Side-chain recognition between a minibinder and peptide-methionine (R)-S-oxide reductase

The starting design was a helical minibinder of 94 residues, set against a surface of peptide-methionine (R)-S-oxide reductase made mostly of loops. Every structure and binding outcome described here was computed, and none was measured.

Target sequence: MDAKTYPVTRTDAEWRAMLTPEQYQVMRNHGTERPGSCALLHEKRAGTFTCAGCDQPLFESKLKFESGTGWPSFNDPVEGSVENTVDRSYGMVRTECHCARCGSHLGHVFPDGPPPTGLRYCINGVALNFKPAA

Starting design: SPFQNLSPREKQEARWEMMEHLAEMRKMLKKLRRLGLMSEKAKRFLRIYRRLYAEFLALPDDSKSIYLALREVIREHIAFMQFFWRVEEEYARQ

Structure prediction before any mutation:
């Protein structure tokens, strides 16, 4: 099956040149970062979490919540910023989410989050940069 | 077997995922206890958590065992957190 085309596309060599090895493994190879390793896990300032691959705004800090895990968790994304696919890894069905602009893998969505959405976007922190509010 | 062979990295990532789902269950069970909200259903989830954690510590490194364990941990974590948020909503109304 041909890969979906995204507004921002780069060659594999270009992705490898701009991303760290861990970012590449997570964002391009659908890996999972080591829990607790991400500096943004405890980031609490007002601001926007953006895609490390293309700078798309993905999540606002006010929708970030403490899940008790070693990965950043969000109740909802910036409208239109992420897309989802069915992930059948490990013999089960999960909802994968990725940047709608560059296609980079971000993490998974679970139906076990707080109001108002009831959703938990469990995101690999290495896939994010943070832009503080002015 | 219906399960794909996992690479060493994929096995490690699966174990990380299990650990963090269990950590969230533990954190939220502690919160229910601190608030005096350990109903019979909450106590059932505590027993489920204890079993899953013991199984995680003893988990064999073959792909099938890891697949089945991750699936069960995720399923039980989802069920528990859906219960947890309902309890939180009820408590907040009082």
């Amino acid at each position: 099956m041909d890969a979906k085309t995204y507004p921002v596309t780069r060659t594999d060599a270009e992705w490898r040149a701009m991303l760290t090895p861990e970012q590449y493994q997570v964002m391009r190879n659908h890996g999972t970062e080591r829990p607790g390793s991400c500096a943004l896990l405890h980031e609490k300032r007002a601001g926007t979490f953006t895609c490390a691959g293309c700078d798309q705004p993905l999540f606002e800090s006010k929708l970030k919540f403490e899940s008790g895990t070693g990965w950043p968790s969000f109740n909802d994304p910036v409208e239109g910023s992420v897309e989802n696919t069915v992930d059948r890894s490990y013999g089960m069905v999960r909802t994968e989410c990725h940047c709608a602009r560059c296609g980079s893998h971000l993490g998974h969505v679970f139906p076990d989050g707080p109001p108002p959405t009831g959703l938990r976007y469990c995101i690999n922190g290495v896939a994010l940069n943070f832009k503080p509010a002015a | 077997s219906p399960f794909q062979n996992l690479s060493p990295r994929e096995k490690q990532e699966a174990r990380w995922e299990m650990m963090e789902h269990l950590a969230e269950m533990r954190k939220m069970l502690k919160k229910l206890r601190r608030l005096g909200l350990m109903s019979e259903k909450a106590k059932r989830f505590l027993r489920i958590y204890r079993r899953l954690y013991a199984e995680f510590l003893a988990l064999p490194d073959d792909s099938k065992s890891i697949y089945l364990a991750l699936r069960e941990v995720i399923r039980e974590h989802i069920a528990f957190m859906q219960f947890f948020w309902r309890v939180e909503e009820e408590y907040a109304r009082q």

The binder presented its first and third helices to the target. Helix 1 ran past the target's Gly31 to Pro35 and Ser67 to Trp71 segments, forming salt bridges with target Glu22, Arg94 and Arg120. Helix 3 lay across the target's Tyr90 to Met92 and Phe110 to Pro114 segments, while the binder's N-terminal loop also reached target Tyr90. Each candidate carried one change in the binder, made in the best design so far and compared with it.

1. The change p.Trp16Glu replaced a helix 1 tryptophan that rested against target Glu33, Arg34 and Pro35. As a result, predicted affinity fell sharply, and the starting design was retained. No reliable binding arrangement emerged for the candidate. A small, charged side chain probably could not cover this loop as the broad indole ring had.

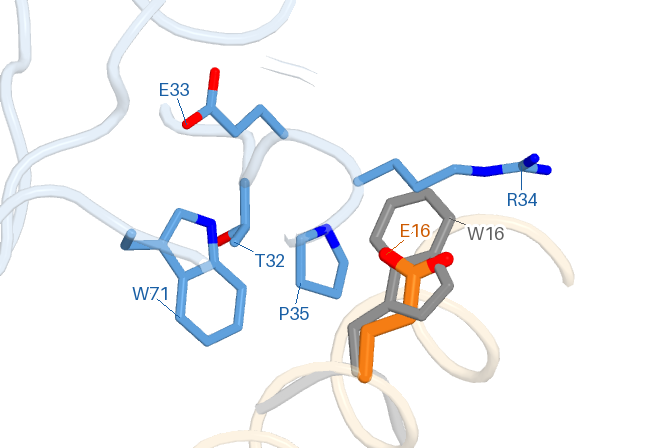
The p.Trp16Glu candidate is laid onto the earlier pose, with the old side chain gray, the new one orange, and target residues including Glu33, Arg34 and Pro35 blue. In every panel, a dashed line is a polar contact in that particular model; the text counts only contacts that most of the models share.

2. In helix 3, p.Tyr67Gln replaced a ring that leaned on target Tyr90. Placed in the starting design, it shifted predicted binding very favorably and was carried forward. Gln67 still met Tyr90, and binder Glu10 now packed there too, while binder Gln4 gained contact with target Ser89 and a hydrogen bond to the Tyr90 backbone. The slimmer side chain may have let these neighbors close around the target loop.

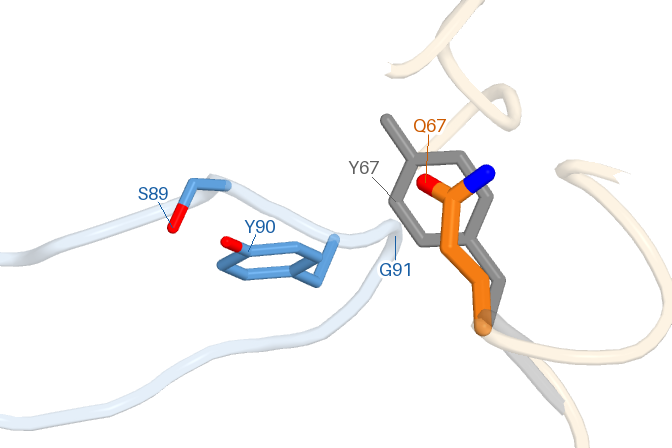
The change p.Tyr67Gln is shown beside target Ser89, Tyr90 and Gly91.

3. With p.Gln67Phe, the glutamine against target Tyr90 gave way to an aromatic ring again. The candidate's modelled binding fell far short of the best design so far, so glutamine stayed. Phe67 touched Tyr90, but the contacts recently gained by binder Gln4 and Glu10 disappeared. Since tyrosine and phenylalanine both fared poorly, the ring seemed a likelier obstacle than the hydroxyl.

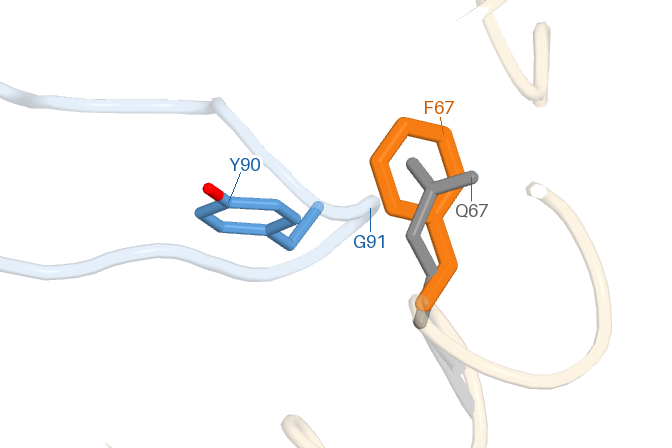
The change p.Gln67Phe is shown beside target Tyr90 and Gly91.

4. Near the N-terminus, p.Pro2Val replaced a proline that only grazed target Gly91. In terms of predicted binding, the candidate was on par with the best design so far and was not adopted. Valine remained just as peripheral, which probably explained the tolerance. A salt bridge appeared between binder Arg9 and target Glu22 without evident benefit.

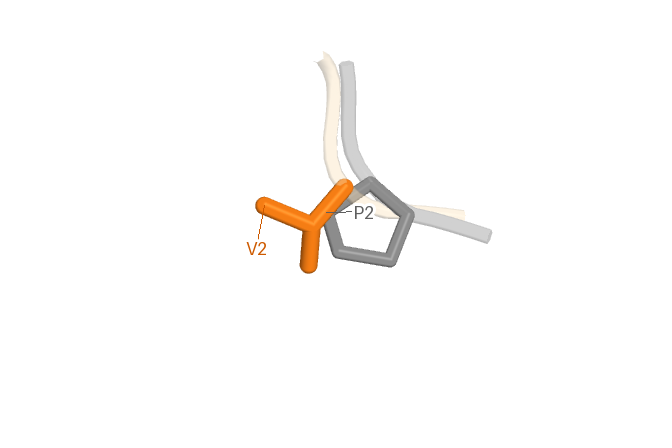
The change p.Pro2Val is shown with no target residue near enough to draw.

5. The change p.Trp85Asp removed a helix 3 indole that lay over target Gly113 and Pro114 and hydrogen-bonded to the Asp112 backbone. Computed affinity dropped steeply as a result, and tryptophan was kept. The candidate could not be positioned with confidence. Aspartate presumably sacrificed both the flat surface and the hydrogen-bond donor, while bringing a like charge toward Asp112.

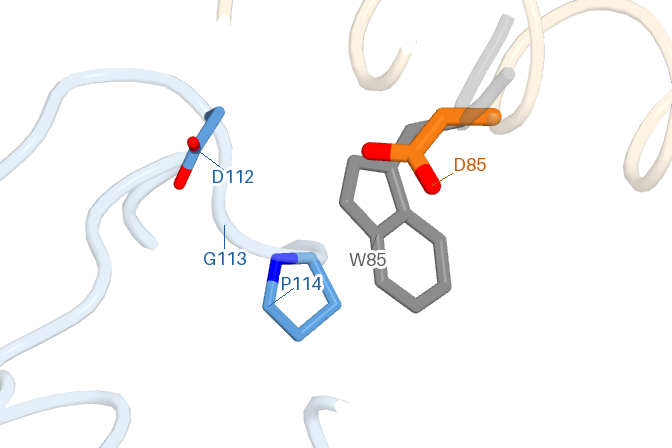
Target Asp112, Gly113 and Pro114 are drawn around p.Trp85Asp.

6. The change p.Trp16Tyr put a smaller aromatic ring in place of the indole covering target Glu33 to Pro35. In the best design so far, it shifted predicted binding very unfavorably and was discarded. The modelled complex was again uncertain. With neither glutamate nor tyrosine serving here, the site appeared to need the size and shape of tryptophan.

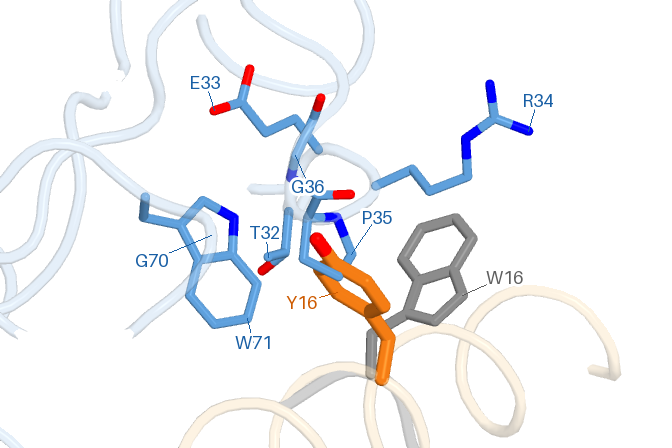
The p.Trp16Tyr candidate is overlaid on the earlier pose near target Glu33, Arg34 and Pro35.

7. In helix 1, p.Glu13Gln neutralized a glutamate that contacted target Gly31 and Thr32 and hydrogen-bonded to the Thr32 backbone. The candidate's predicted binding greatly underperformed the best design so far, and glutamate remained. No dependable pose was obtained. Because the two side chains are similar in size, the charge or the paired acceptor oxygens of the carboxylate probably mattered.

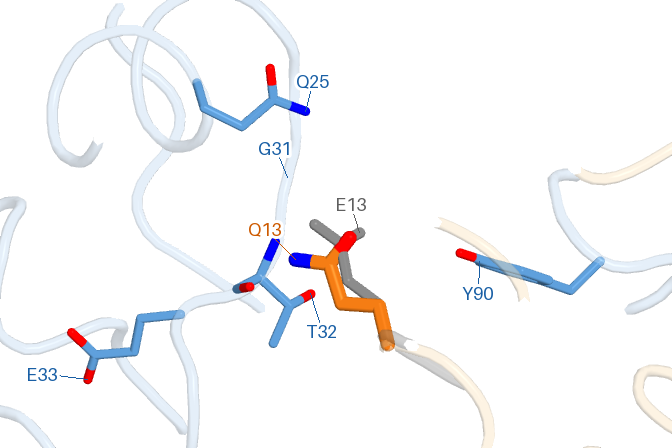
The p.Glu13Gln candidate is overlaid on the earlier pose near target Gln25, Gly31 and Thr32.

8. The change p.Glu17Gly deleted a helix 1 side chain that hydrogen-bonded to target Thr32, touched Trp71 and formed a salt bridge with Arg94. In terms of expected binding, this made the binder far inferior, and it was rejected. Its placement on the target was unresolved. Loss of the charge pair was a plausible cause, perhaps compounded by glycine loosening the helix.

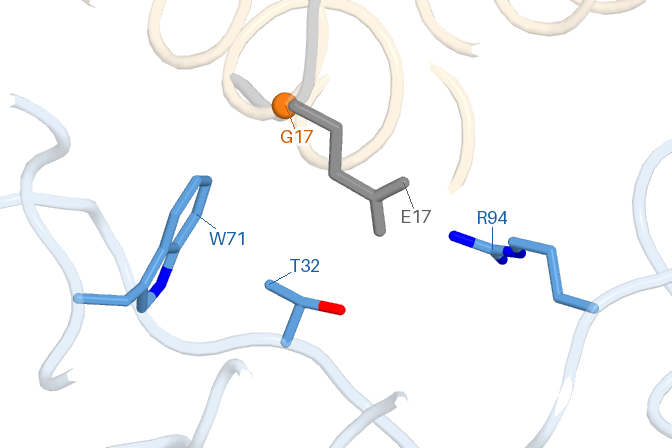
The p.Glu17Gly candidate is overlaid on the earlier pose near target Thr32, Trp71 and Arg94.

9. In the N-terminal loop, p.Gln4Ile replaced the glutamine that touched target Ser89 and hydrogen-bonded to the Tyr90 backbone. Predicted affinity decreased as a result, so glutamine was retained. Ile4 found no lasting contact, and binder Glu10 stopped packing against Tyr90, although binder Arg9 and Arg71 gained contacts. The amide had probably tethered the loop in a way that a hydrocarbon could not.

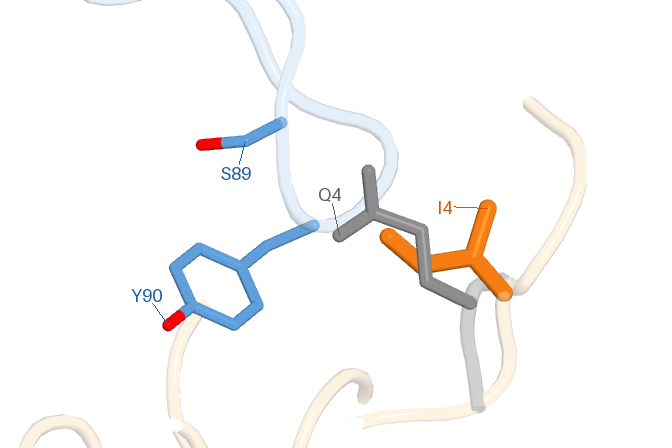
The change p.Gln4Ile is shown beside target Ser89 and Tyr90.

10. The change p.Leu70Val shortened a helix 3 side chain lying against target Tyr90 and Met92. Placed in the best design so far, it left modelled binding about where it was and was not kept. Val70 reached only Tyr90. Binder Phe3 and Glu17 gained contacts with that tyrosine as Gln4 and Leu6 lost theirs, suggesting a roughly even trade.

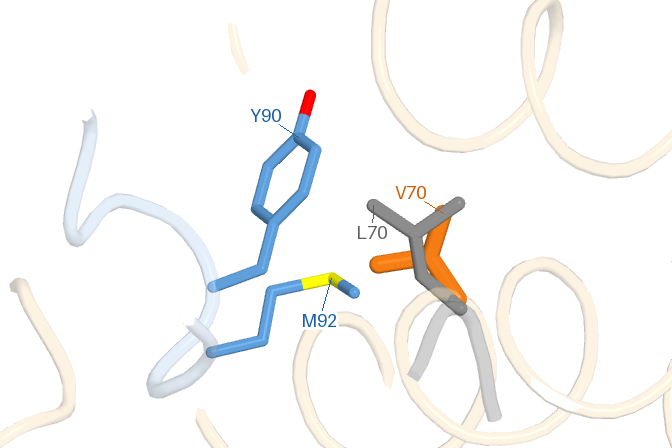
Target Tyr90 and Met92 are drawn beside p.Leu70Val.

11. In helix 1, p.Glu10Tyr replaced a residue that packed against target Tyr90 and hydrogen-bonded to it through the binder backbone. The candidate's computed binding lagged far behind the best design so far, and it was set aside. No trustworthy complex emerged. A bulky ring may have crowded the space around Tyr90, where several binder residues already converged.

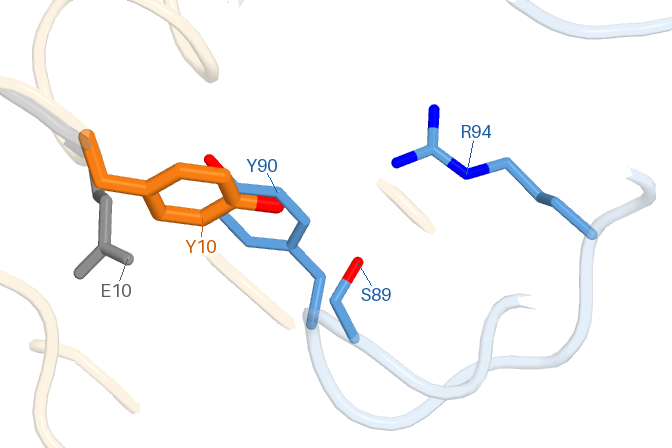
The p.Glu10Tyr candidate is overlaid on the earlier pose near target Ser89, Tyr90 and Arg94.

12. The change p.Glu20Trp enlarged a helix 1 residue that met target Pro35, Thr69 and Trp71 and hydrogen-bonded to the Gly70 backbone. In terms of predicted binding, the candidate was inferior and was dropped. Trp20 retained only the Trp71 contact. Among other rearrangements, binder Glu13 exchanged its hydrogen bond to the target's Thr32 backbone for one to Gln25. The indole was probably too large to fit without displacing the helix.

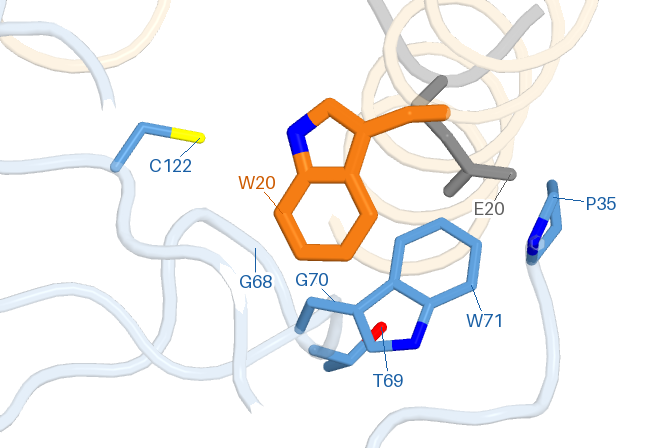
The change p.Glu20Trp is shown among target Pro35, Thr69, Gly70 and Trp71.

13. Further along helix 1, p.Met28His replaced a methionine that brushed target Glu66 and Ser67. As a result, predicted affinity increased, and the change was carried forward. His28 made only glancing contact with Ser67, so the contacts did not explain the gain. A more polar residue may simply have suited this polar edge.

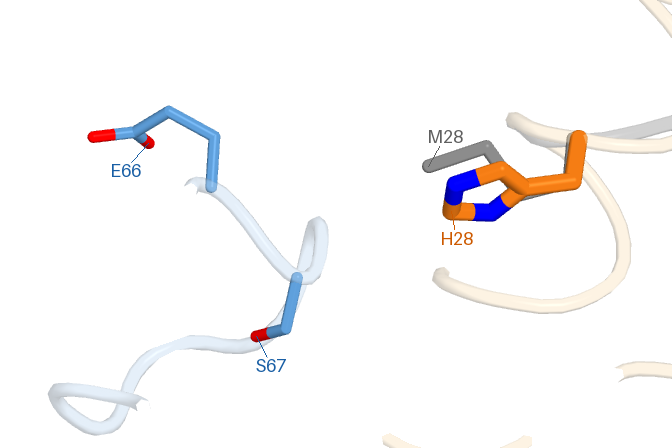
Target Glu66 and Ser67 are drawn beside p.Met28His.

14. The change p.Glu24Ser shortened a helix 1 residue resting on target Ser67 and Thr69. Introduced into the best design so far, it shifted computed binding favorably and was kept. Ser24 hydrogen-bonded to the Ser67 backbone and settled against target Gly68, with a hydrogen bond between their main chains. Binder Lys27 also paired with target Glu66, and binder Trp85 reached target Phe65. The small side chain likely allowed a closer approach.

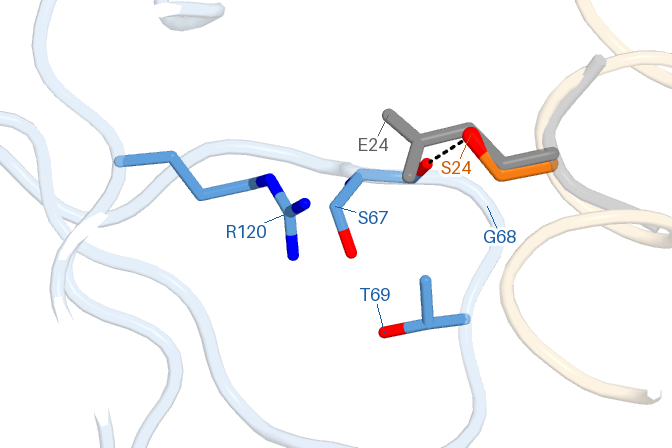
The change p.Glu24Ser is shown with target Ser67, Gly68, Thr69 and Arg120.

15. With p.Glu17Asp, the acid touching target Trp71 and pairing with Arg94 lost one methylene group. The candidate's predicted binding paralleled the best design so far, and glutamate stayed. Asp17 preserved both interactions, although binder Gln4 left target Ser89. Set beside the glycine result, this suggested that the carboxylate mattered more than its exact reach.

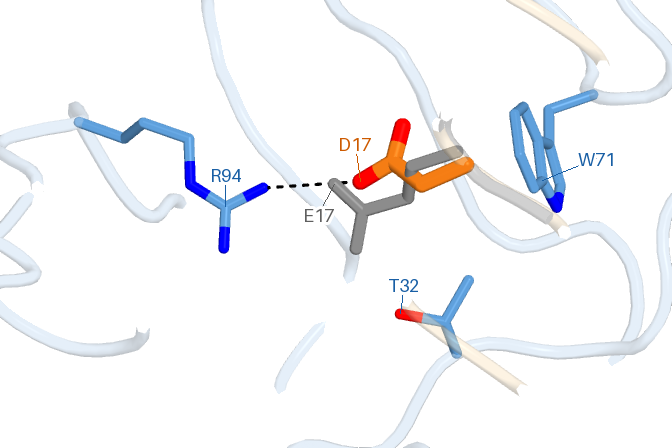
Target Thr32, Trp71 and Arg94 are drawn around p.Glu17Asp.

16. The change p.Glu10Gln removed the charge from a residue that met target Tyr90 through packing and a main-chain hydrogen bond. In terms of modelled binding, the candidate was level with the best design so far and was not taken up. Gln10 kept the packing without the hydrogen bond, while binder Gln4 and Ala14 lost packing nearby. Given the tyrosine result, shape appeared more important here than charge.

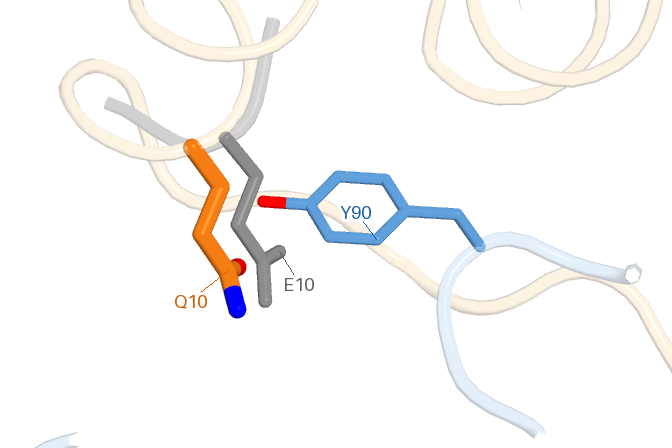
The change p.Glu10Gln is shown beside target Tyr90.

17. The change p.Glu20Gly removed the side chain that contacted target Pro35, Thr69, Trp71 and the Gly70 backbone. Predicted affinity rose as a result, and glycine was carried forward. Gly20 scarcely met the target, but binder Arg9 and Glu13 engaged target Gln25, and binder Glu17 packed against target Thr32. Some contacts with the target's Ser89 to Gly91 loop were lost. Removing bulk may have let helix 1 seat better overall.

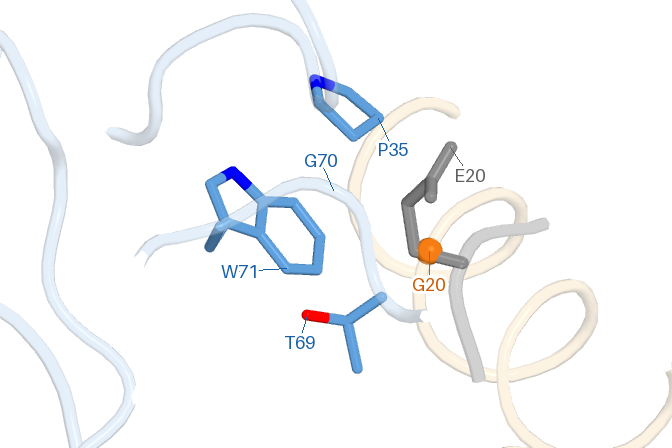
Target Pro35, Thr69, Gly70 and Trp71 are drawn around p.Glu20Gly.

18. The change p.Gly20Ile added a branched side chain where glycine had skimmed target Pro35, Gly68, Thr69 and Trp71. Placed in the best design so far, it shifted predicted binding unfavorably, so glycine remained. Ile20 packed against Pro35, Thr69 and Trp71, while binder Arg9 lost target Gln25. As with glutamate and tryptophan, direct contact here seemed to come at the expense of the wider fit.

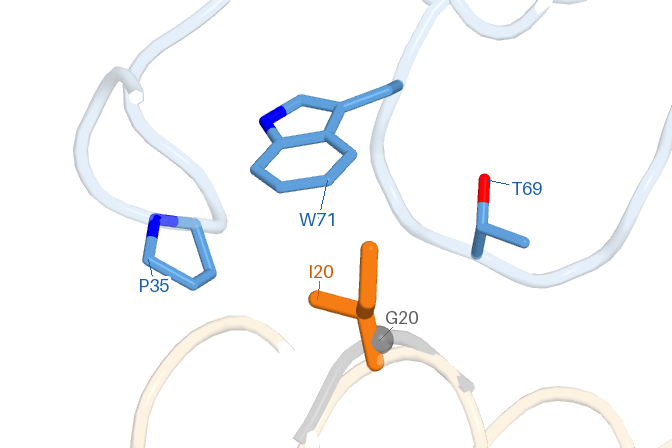
The change p.Gly20Ile is shown with target Pro35, Thr69 and Trp71.

19. In helix 3, p.His77Leu replaced a histidine in marginal contact with target Thr69, Asp112 and Arg120. The candidate's expected binding roughly matched the best design so far, and histidine was retained. Leu77 only brushed Asp112 and Arg120, while binder His21 switched from target Phe110 to Trp71. Neither side chain at position 77 appeared to contribute much.

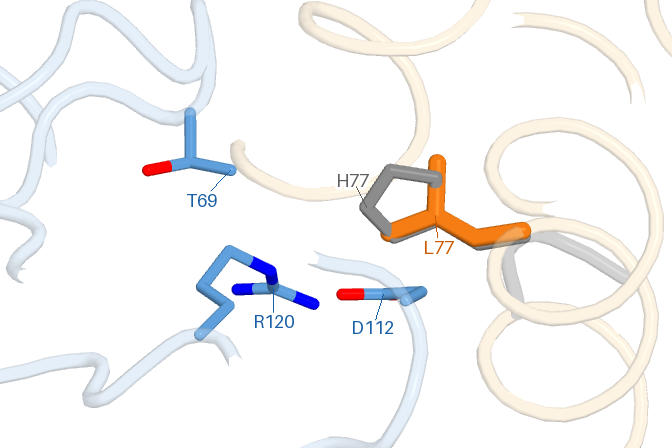
Target Thr69, Asp112 and Arg120 are drawn around p.His77Leu.

The best design overall was candidate 17, which combined p.Tyr67Gln, p.Met28His, p.Glu24Ser and p.Glu20Gly. Its predicted binding was far better than that of the starting design, and its interface was modelled with confidence.

Final design: SPFQNLSPREKQEARWEMMGHLASMRKHLKKLRRLGLMSEKAKRFLRIYRRLYAEFLALPDDSKSIQLALREVIREHIAFMQFFWRVEEEYARQ

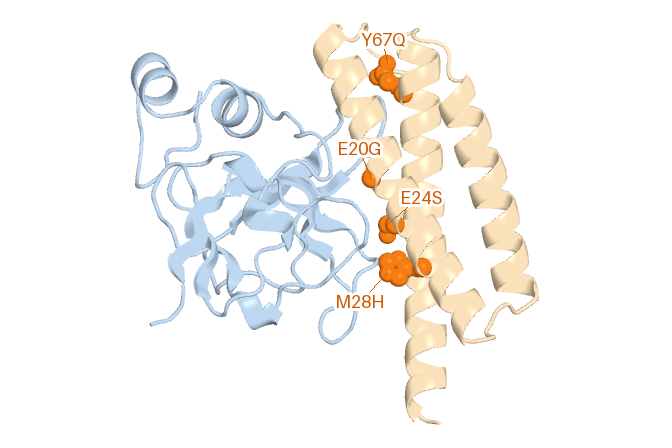
The final complex is shown with the target pale blue, the binder pale orange, and the side chains that differ from the start as orange spheres.

For this target, the predictions favored a binder anchored by two tryptophans and two acids. Binder Trp16 covered target Glu33 to Pro35, and binder Trp85 covered target Asp112 to Pro114. Binder Glu13 engaged the backbone of target Thr32, and either glutamate or aspartate at binder position 17 paired with target Arg94. Even conservative replacements at binder positions 13 and 16 were strongly disfavored. Binder Ile74 and Ile78 supplied nonpolar contact around target Phe110, although their importance was not tested.

Elsewhere on the binder, the predictions favored little bulk facing the target's Ser67 to Trp71 loop, with glycine at position 20 and serine at 24, and they preferred histidine to methionine at 28. Around target Tyr90, they favored flexible polar side chains: glutamine at binder positions 4 and 67, and glutamate or glutamine at 10. Binder positions 2, 70 and 77 each tolerated the one alternative tried. The choices to avoid were aromatic rings at 10 and 67, large side chains at 20, a nonpolar replacement at 4, and the loss of an anchoring indole or carboxylate.